# Tuning an antibody against an aryl-sulfate sulfotransferase

The target is an aryl-sulfate sulfotransferase from Rhodobacterales, or possibly one domain of it: MRPRKRSLILNGHNTSVSLEDLFWEELKNIAKEEELSINQLVAKIDESRNFEKSGLATELREFVLKHHLKKK

The starting binder is an antibody Fv: VH: QVQLVQSGAEVKKPGASVKVSCKASGYTFTSNKINWMRQAPGQGLEWMGWIKTNTGRTTYADKFQGRVTFTLDTSISTAYMELSRLRSDDTAVYYCARELLVSPFSRLFGIWGQGTLVTVSS VL: DVVMTQSPLSLPVTLGQPASISCRSSQSYLSSNRKLQLHWYLQKPGQSPQLLIYEASNRFSGVPDRFSGSGSGTDFTLKISRVEAEDVGVYYCMQDVLFLYTFGQGTKLEIK

Folding the sequences together gives this model.
Amino acid sequence: MRPRKRSLILNGHNTSVSLEDLFWEELKNIAKEEELSINQLVAKIDESRNFEKSGLATELREFVLKHHLKKK
Amino acid sequence: QVQLVQSGAEVKKPGASVKVSCKASGYTFTSNKINWMRQAPGQGLEWMGWIKTNTGRTTYADKFQGRVTFTLDTSISTAYMELSRLRSDDTAVYYCARELLVSPFSRLFGIWGQGTLVTVSS
Amino acid sequence: DVVMTQSPLSLPVTLGQPASISCRSSQSYLSSNRKLQLHWYLQKPGQSPQLLIYEASNRFSGVPDRFSGSGSGTDFTLKISRVEAEDVGVYYCMQDVLFLYTFGQGTKLEIK
């Protein structure tokens, strides 16, 4: 499963992130659960990102994994 | 009129469990999260976690993971918080609060219950 | 895990004088201004907490304009331009990071 480019608008700026379909689909499902658009959810994740650790794509994958691990 | 009414004060011994109820009225119960907070005497507020009332999905603050359980009975618009293996430092007023959407980016705490004093003493 | 440190913890103020409360995060998000994450609550004596300021600087509905918030990054400030008797209580900063919430220790404002 290879990453695909996903277009986003973050704080008024066009940007993109490369994510595998599994992670992207789950990110969309989480946004729906939280009653947020995908752009809103990604913006909130990006704001809490530790710049020393990784880029946006890695933070999104970690978020999806952590969310799934908390799921009952 | 939106209201959260909590169960009455409880006195427990160390090692026991307590279950606090939070009954909602005046709004569609399954539309928001319920948050739980506590405040020990003379101390600050501490967030314990939330439960989504439409799905039952929970998130617990790390400090309480493994000791706290949130549940629902949607037929009576009621949320529950159960804290197990009680210690004396669990003595606090426990609050439920309805989620408040103040902006697309912020989900905060709106209407709070009146609080439930739980006293843990030997 | 993030620790939110408020100062001062006790703030006696003369009526009509200004007051200032600071809130500092133990974590640094060097690429973020963090304004969307930081909020202020007031718990008046005998009452449940109430939202004052959201997203660093926005006054919640019904909050008087003598209250203002500012700051970014790790350092945020709540100011009261002229303290009134009804401003007595405990002020909390609160951080929202990915729907996980952390309160500061509180600052008790009293009239001296």
């Amino acid at each position: 499963m290879r990453p695909r480019k996903r277009s986003l608008i973050l704080n008024g700026h066009n940007t993109s992130v490369s994510l595998e379909d599994l992670f992207w689909e789950e990110l969309k499902n989480i946004a729906k659960e939280e009653e947020l658009s995908i752009n809103q959810l990604v913006a909130k994740i990006d704001e809490s990102r530790n710049f020393e650790k990784s880029g946006l794509a890695t933070e999104l994958r970690e978020f999806v994994l952590k969310h799934h691990l908390k799921k009952k | 009129q939106v209201q959260l009414v909590q169960s009455g004060a409880e006195v427990k011994k160390p090692g026991a469990s307590v279950k606090v109820s939070c009954k909602a009225s005046g709004y569609t119960f399954t539309s928001n999260k319920i948050n739980w907070m506590r405040q020990a005497p003379g101390q600050g507020l501490e967030w314990m976690g939330w439960i989504k009332t439409n799905t039952g999905r929970t998130t617990y603050a790390d400090k309480f993971q493994g000791r706290v359980t949130f549940t629902l009975d949607t037929s009576i618009s009621t949320a529950y918080m159960e804290l197990s293996r009680l210690r004396s430092d669990d003595t606090a007023v426990y609050y439920c609060a309805r989620e408040l959407l103040v902006s697309p980016f912020s989900r905060l705490f709106g209407i709070w219950g009146q609080g439930t004093l739980v006293t843990v003493s030997s | 895990d993030v620790v939110m440190t408020q100062s001062p913890l006790s703030l006696p103020v003369t009526l009509g004088q200004p007051a200032s409360i600071s809130c500092r995060s133990s974590q640094s998000y060097l690429s973020s201004n963090r304004k969307l994450q930081l909020h202020w609550y007031l718990q008046k004596p005998g009452q449940s907490p109430q939202l004052l300021i959201y997203e660093a600087s926005n006054r919640f509905s019904g909050v008087p304009d003598r209250f203002s918030g500012s700051g970014s990054g790790t350092d945020f400030t709540l100011k009261i331009s002229r303290v009134e008797a009804e401003d007595v209580g405990v002020y909390y900063c609160m951080q929202d990071v990915l729907f996980l919430y952390t309160f500061g220790q509180g600052t008790k404002l009293e009239i001296k």

The site is largely helical. On the target, an acidic run of Glu33, Glu34 and Glu35 leads into Leu36 and a helix bearing Gln40, Leu41, Lys44 and Glu47. Phe63 and a basic tail, Lys70 to Lys72, also contribute.

Binder residues are marked VH or VL and numbered sequentially along each chain. Each variant is built on the best design so far, the incumbent, and compared with it. All structures and effects on binding here are computed predictions, not measurements.

## 1. What is the net effect of VH Leu101Met on binding?

No net effect is predicted. The antibody cannot be placed reliably on the target with either hydrophobic side chain at this CDR-H3 position, so there are no contacts to compare. The starting design remains the incumbent.

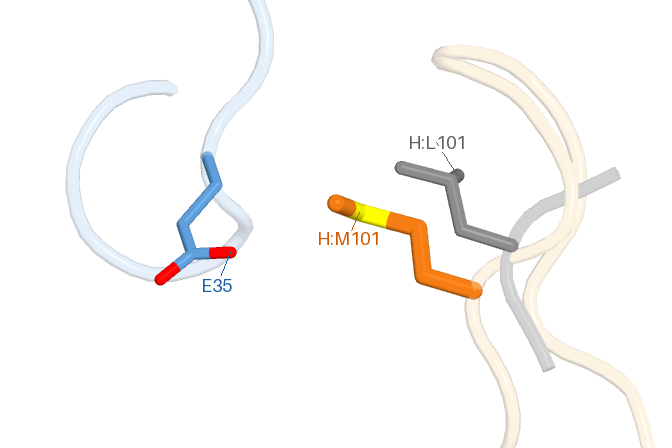
VH Leu101Met is shown with target Glu35, with the old side chain in gray, the new one in orange and the target in blue. In every panel, a dashed line is a polar contact in that particular model; the text counts only contacts that most of the models share.

## 2. Does VL Leu36Tyr raise binding?

It doesn't; predicted binding is flat. This replacement puts a larger, aromatic side chain into CDR-L1, but the binding geometry is uncertain both before and after. Leucine stays.

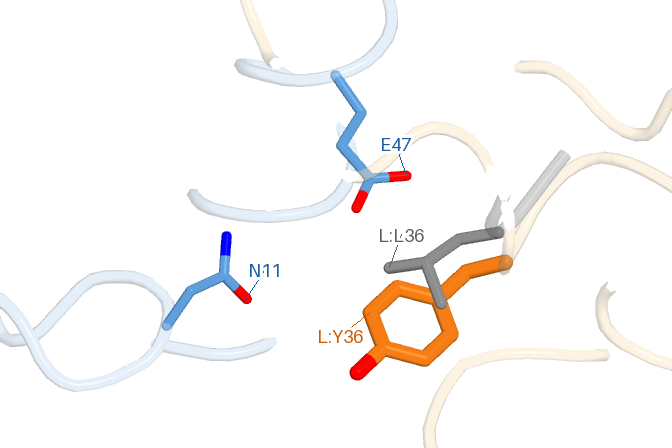
VL Leu36Tyr is shown with target Asn11 and Glu47.

## 3. Which binds more strongly, VH Arg57Ala or the incumbent?

The incumbent is predicted to bind more strongly and is kept. Alanine strips a long, charged side chain from CDR-H2. That may remove useful surface, though neither design settles into an arrangement clear enough to tell.

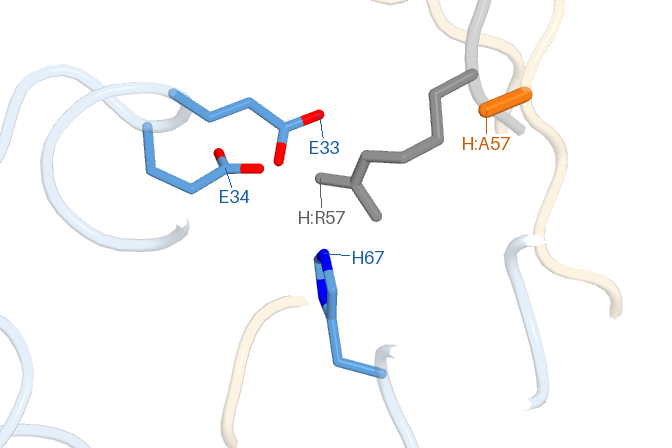
VH Arg57Ala is shown with target Glu33, Glu34 and His67.

## 4. What is the net effect of VL Asp96Glu?

A large gain in predicted binding. With aspartate at this CDR-L3 position, the complex is poorly defined. With glutamate it takes a definite shape, including a salt bridge from VL Glu96 to target Lys44. The charge is unchanged, so the extra methylene probably supplies the reach needed to meet the lysine. This variant becomes the incumbent.

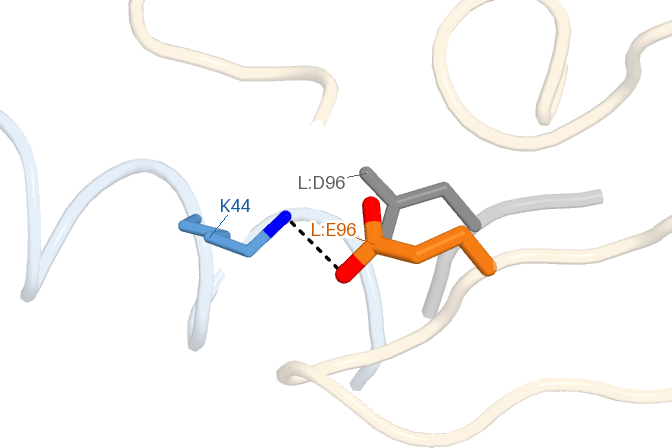
VL Asp96Glu is shown with target Lys44.

## 5. Does VL Tyr29Thr + VL Gln37His raise binding?

It doesn't; it lowers predicted binding, and both replacements are dropped. In CDR-L1, VL Tyr29 grazes target Asn50 and Glu52, while VL Gln37 grazes target Glu47 and Ser48. Their replacements brush only Asn50 and Ser48, respectively.

Farther away, VH Arg57 leaves target His67 and sits near the like charge of target Lys71, and VH Pro104 loses target Gln40. VL Leu100 does gain contact with target Lys70. The pattern suggests an unfavorable shift across the interface, which cannot be assigned to either replacement alone.

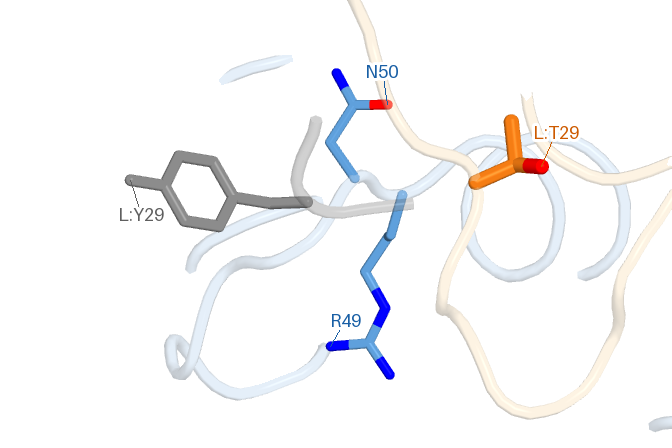
VL Tyr29Thr is shown with target Arg49 and Asn50, with the old binder overlaid on the new pose.

## 6. Which binds more strongly, VH Pro104Gln + VL Phe99His or the incumbent?

The incumbent, by a wide predicted margin. Its VH Pro104 in CDR-H3 rests against target Gln40, and its VL Phe99 in CDR-L3 lies against target Glu34 and Lys44. With more polar residues at both positions, the antibody has no dependable placement. Lost nonpolar packing is a plausible cause, at either position or both. Neither replacement is kept.

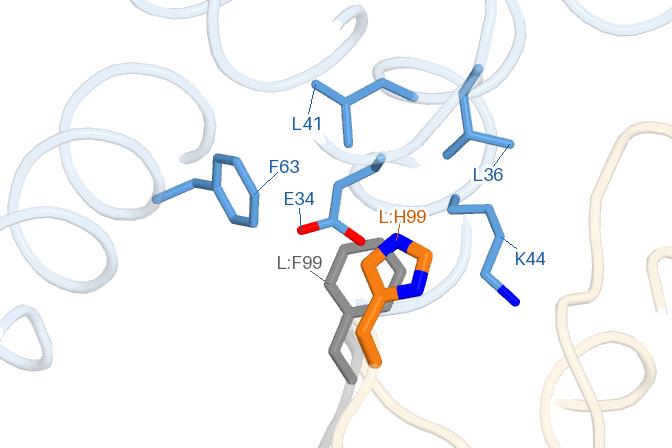
VL Phe99His is shown with target Glu34, Leu36, Leu41, Lys44 and Phe63.

## 7. What is the net effect of VH Lys52Pro?

A large loss in predicted binding. VH Lys52 in CDR-H2 lies along target Glu33 and hydrogen-bonds to its backbone. Proline cannot donate that bond and may also distort the loop, either of which could explain why the complex is no longer well defined. Lysine stays.

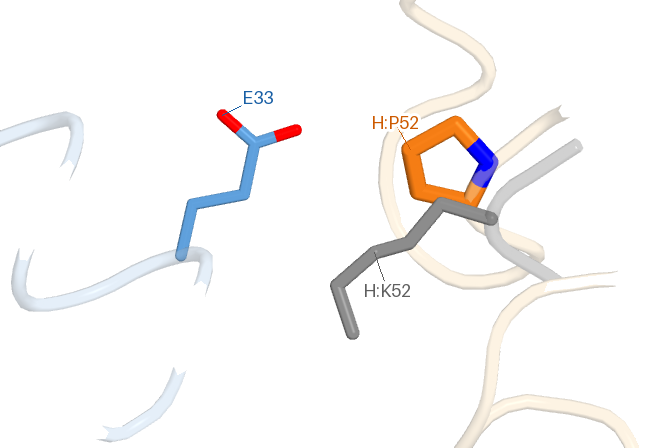
VH Lys52Pro is shown with target Glu33.

## 8. Does VH Lys52Arg + VH Phe105Glu raise binding?

No, computed binding falls, and the incumbent stands. VH Arg52 preserves the lysine's contacts with target Glu33 and adds a salt bridge to target Glu34. In CDR-H3, however, VH Phe105 presses against target Ala43 and uses its backbone to hydrogen-bond to target Lys44, whereas glutamate only skims that lysine. The shifts at VH Arg57 and VL Leu100 seen in variant 5 also recur.

Losing the aromatic ring may outweigh the new salt bridge, although neither replacement is tested alone.

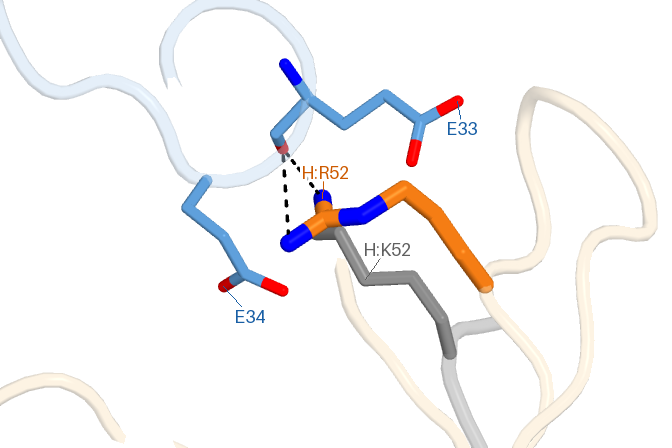
VH Lys52Arg is shown with target Glu33 and Glu34.

## 9. Which binds more strongly, VH Arg57Tyr or the incumbent?

Neither; they look equivalent in the prediction, so arginine stays. VH Arg57 forms a salt bridge with target Glu33 and both touches and hydrogen-bonds to target His67. Tyrosine leans on target Lys71 instead. Meanwhile VL Gln37 gains a hydrogen bond to the backbone of target Glu47, and VH Lys52 loses its packing against target Glu33. Since alanine fares worse here, bulk may matter more than charge.

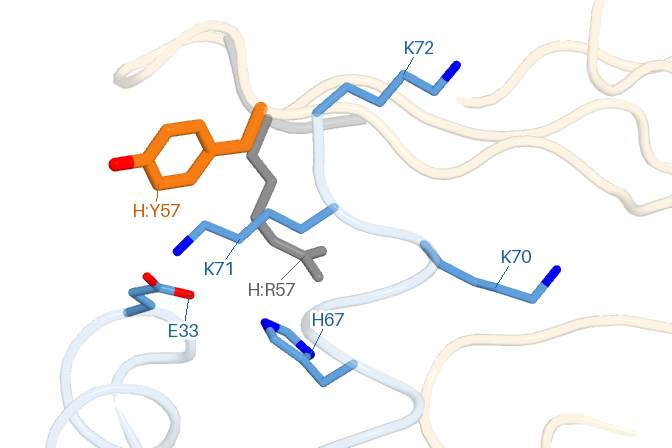
VH Arg57Tyr is shown with target Glu33, His67, Lys70, Lys71 and Lys72.

## 10. What is the net effect of VH Lys33Ala?

A steep drop in predicted binding. VH Lys33 in CDR-H1 forms a salt bridge with target Glu34, and with alanine the antibody's placement becomes unreliable. This charge pair appears to anchor the binder on the acidic run, and the lysine is retained.

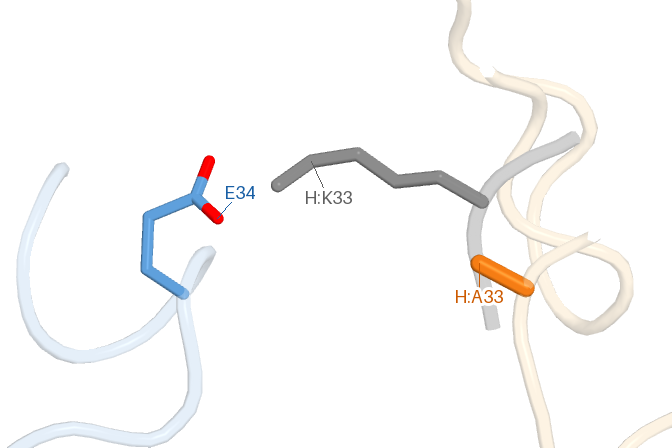
VH Lys33Ala is shown with target Glu34.

## 11. Does VH Leu101Met raise binding in the current incumbent?

It does, according to the prediction, and it is carried forward. Leucine makes no consistent contact, while the longer, more flexible methionine just reaches target Glu35 and Leu36. Target Glu47 also gains packing from VH Phe105 and a hydrogen bond to its backbone from VL Gln37.

The same replacement is neutral in variant 1, which suggests that it helps only once VL Glu96 has settled the interface.

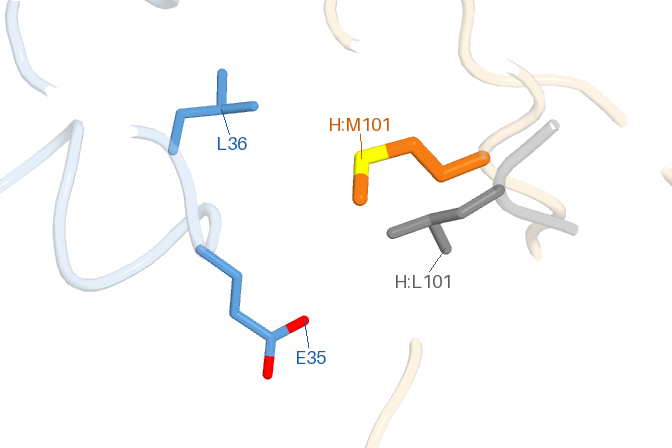
VH Leu101Met is shown with target Glu35 and Leu36.

## 12. Which binds more strongly, VH Met101Ile + VH Pro104Leu or the incumbent?

The incumbent is predicted to be stronger and stays. The shorter, branched VH Ile101 gives up methionine's light contact with target Glu35 and Leu36, while VH Leu104 meets target Gln40 as proline does. The bond from VL Gln37 to target Glu47 disappears. Reduced reach, a looser CDR-H3 or both could be responsible.

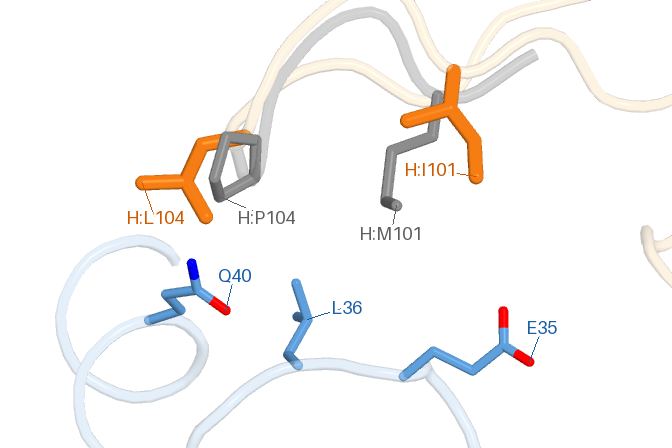
VH Met101Ile + VH Pro104Leu is shown with target Glu35, Leu36 and Gln40.

## 13. What is the net effect of VH Pro104Arg?

A large predicted loss, so proline stays. Arginine still sits against target Gln40, and VL Ser31 gains a hydrogen bond to the backbone of target Arg49. But VH Arg107 loses its salt bridge to target Glu34, and VL Phe99 comes away from target Leu41.

Every variant lacking this proline fares worse, and this one isolates the position. Its rigid ring probably holds CDR-H3 in a shape that supports the surrounding contacts.

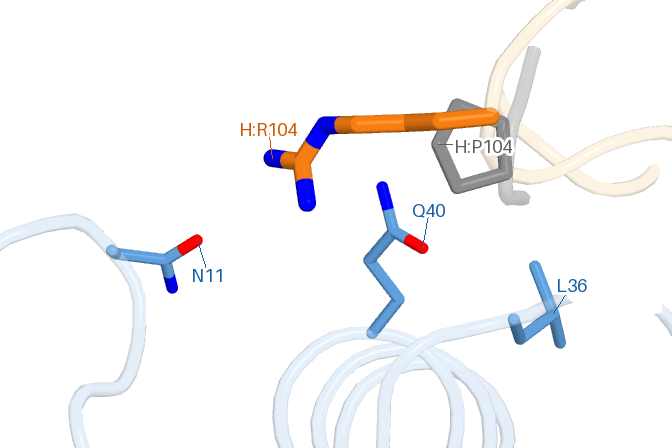
VH Pro104Arg is shown with target Asn11, Leu36 and Gln40.

## 14. Does VH Gly110Asp + VL Ser32Arg raise binding?

It does in the prediction, and this variant becomes the incumbent. VL Ser32 in CDR-L1 has no lasting contact, whereas the longer, positive arginine lies against target Glu47 and forms a salt bridge with it. VH position 110 in CDR-H3 has no regular target partner as either residue.

Elsewhere, VL Phe99 gains target Leu36, while VH Arg107 approaches the like charge of target Lys44. Backbone hydrogen bonds from VH Tyr60 and VH Phe105 are lost, as is packing between VL Leu36 and target Glu47. The new salt bridge is the most visible explanation for the gain, but an indirect contribution from VH Asp110 remains possible.

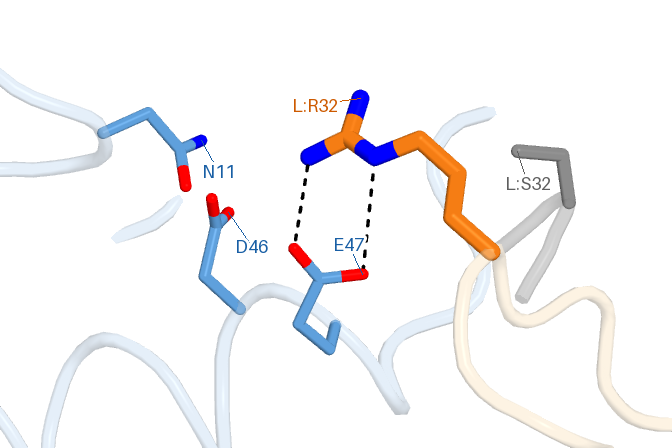
VL Ser32Arg is shown with target Asn11, Asp46 and Glu47, with the old binder overlaid on the new pose.

## 15. Which binds more strongly, VL Asn33Arg + VL Leu98Tyr or the incumbent?

The incumbent has the stronger computed binding and is kept. VL Asn33 in CDR-L1 only brushes target Glu47, while arginine adds packing and a salt bridge. In CDR-L3, VL Leu98 nestles among target Lys44, Ile45, Ser48 and Phe63. Tyrosine keeps all but Lys44 and hydrogen-bonds to target Glu59, and VL Tyr29 gains contact with target Arg49.

These mostly favorable-looking changes do not readily explain the loss.

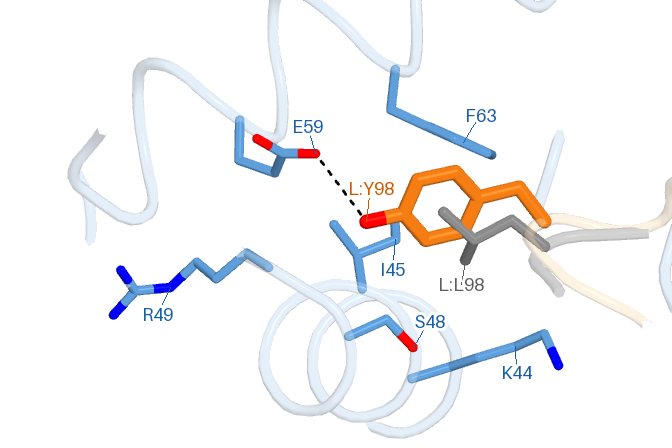
VL Leu98Tyr is shown with target Lys44, Ile45, Ser48, Arg49, Glu59 and Phe63.

## 16. What is the net effect of VH Arg57Tyr in the current incumbent?

No net effect is predicted, and arginine stays. Both side chains lie against target Glu33 and Lys71. Tyrosine gives up the salt bridge to the former but avoids a like-charge pairing with the latter. The backbones of VH Thr58 and VH Tyr60 also gain hydrogen bonds to target Lys72 and Lys70, respectively. The gains and losses seem to cancel.

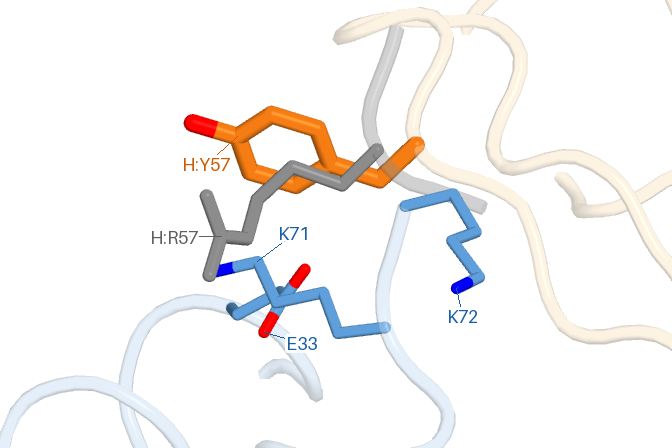
VH Arg57Tyr is shown with target Glu33, Lys71 and Lys72.

## The resulting design

The best design carries VH Leu101Met + VH Gly110Asp + VL Ser32Arg + VL Asp96Glu. It is predicted to bind far better than the start, with a well-defined interface.

Its sequence is: VH: QVQLVQSGAEVKKPGASVKVSCKASGYTFTSNKINWMRQAPGQGLEWMGWIKTNTGRTTYADKFQGRVTFTLDTSISTAYMELSRLRSDDTAVYYCARELMVSPFSRLFDIWGQGTLVTVSS VL: DVVMTQSPLSLPVTLGQPASISCRSSQSYLSRNRKLQLHWYLQKPGQSPQLLIYEASNRFSGVPDRFSGSGSGTDFTLKISRVEAEDVGVYYCMQEVLFLYTFGQGTKLEIK

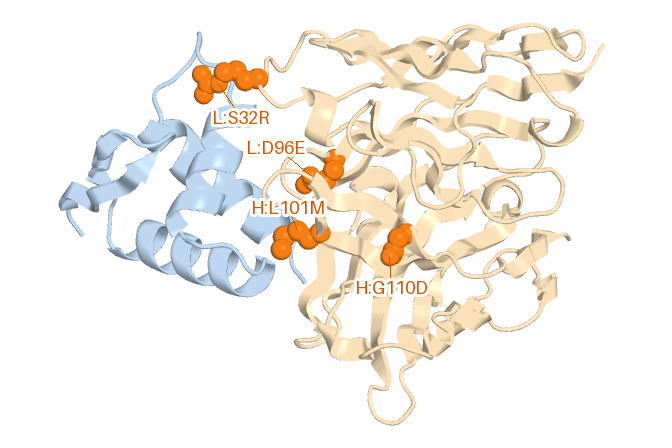
The final complex is shown with the target in pale blue, the binder in pale orange and the side chains that differ from the start as orange spheres.

## What this target wants from a binder

The predictions favor complementary charges with enough reach. The clearest cases are glutamate at VL 96 for target Lys44 and lysine at VH 33 for target Glu34. VH Lys52 and VH Arg107 also engage the acidic run. Arginine at VL 32 appears to suit target Glu47, though it is tested only alongside VH Asp110.

Among these charges, the models favor nonpolar packing. VL Leu98 and VL Phe99 cover the patch around target Leu41, Ile45 and Phe63. A flexible VH Met101 reaches target Leu36, while rigid VH Pro104 and aromatic VH Phe105 follow the target helix from Gln40 to Glu47. VH position 57 seems to need a large side chain, either arginine or tyrosine.

The predictions argue against trimming VH Lys33 or VH Arg57 to alanine, putting proline at VH 52, or replacing VH Pro104. Paired replacements also cast doubt on more polar residues at VH 105, VL 98 and VL 99, even when the same variant gains a salt bridge elsewhere.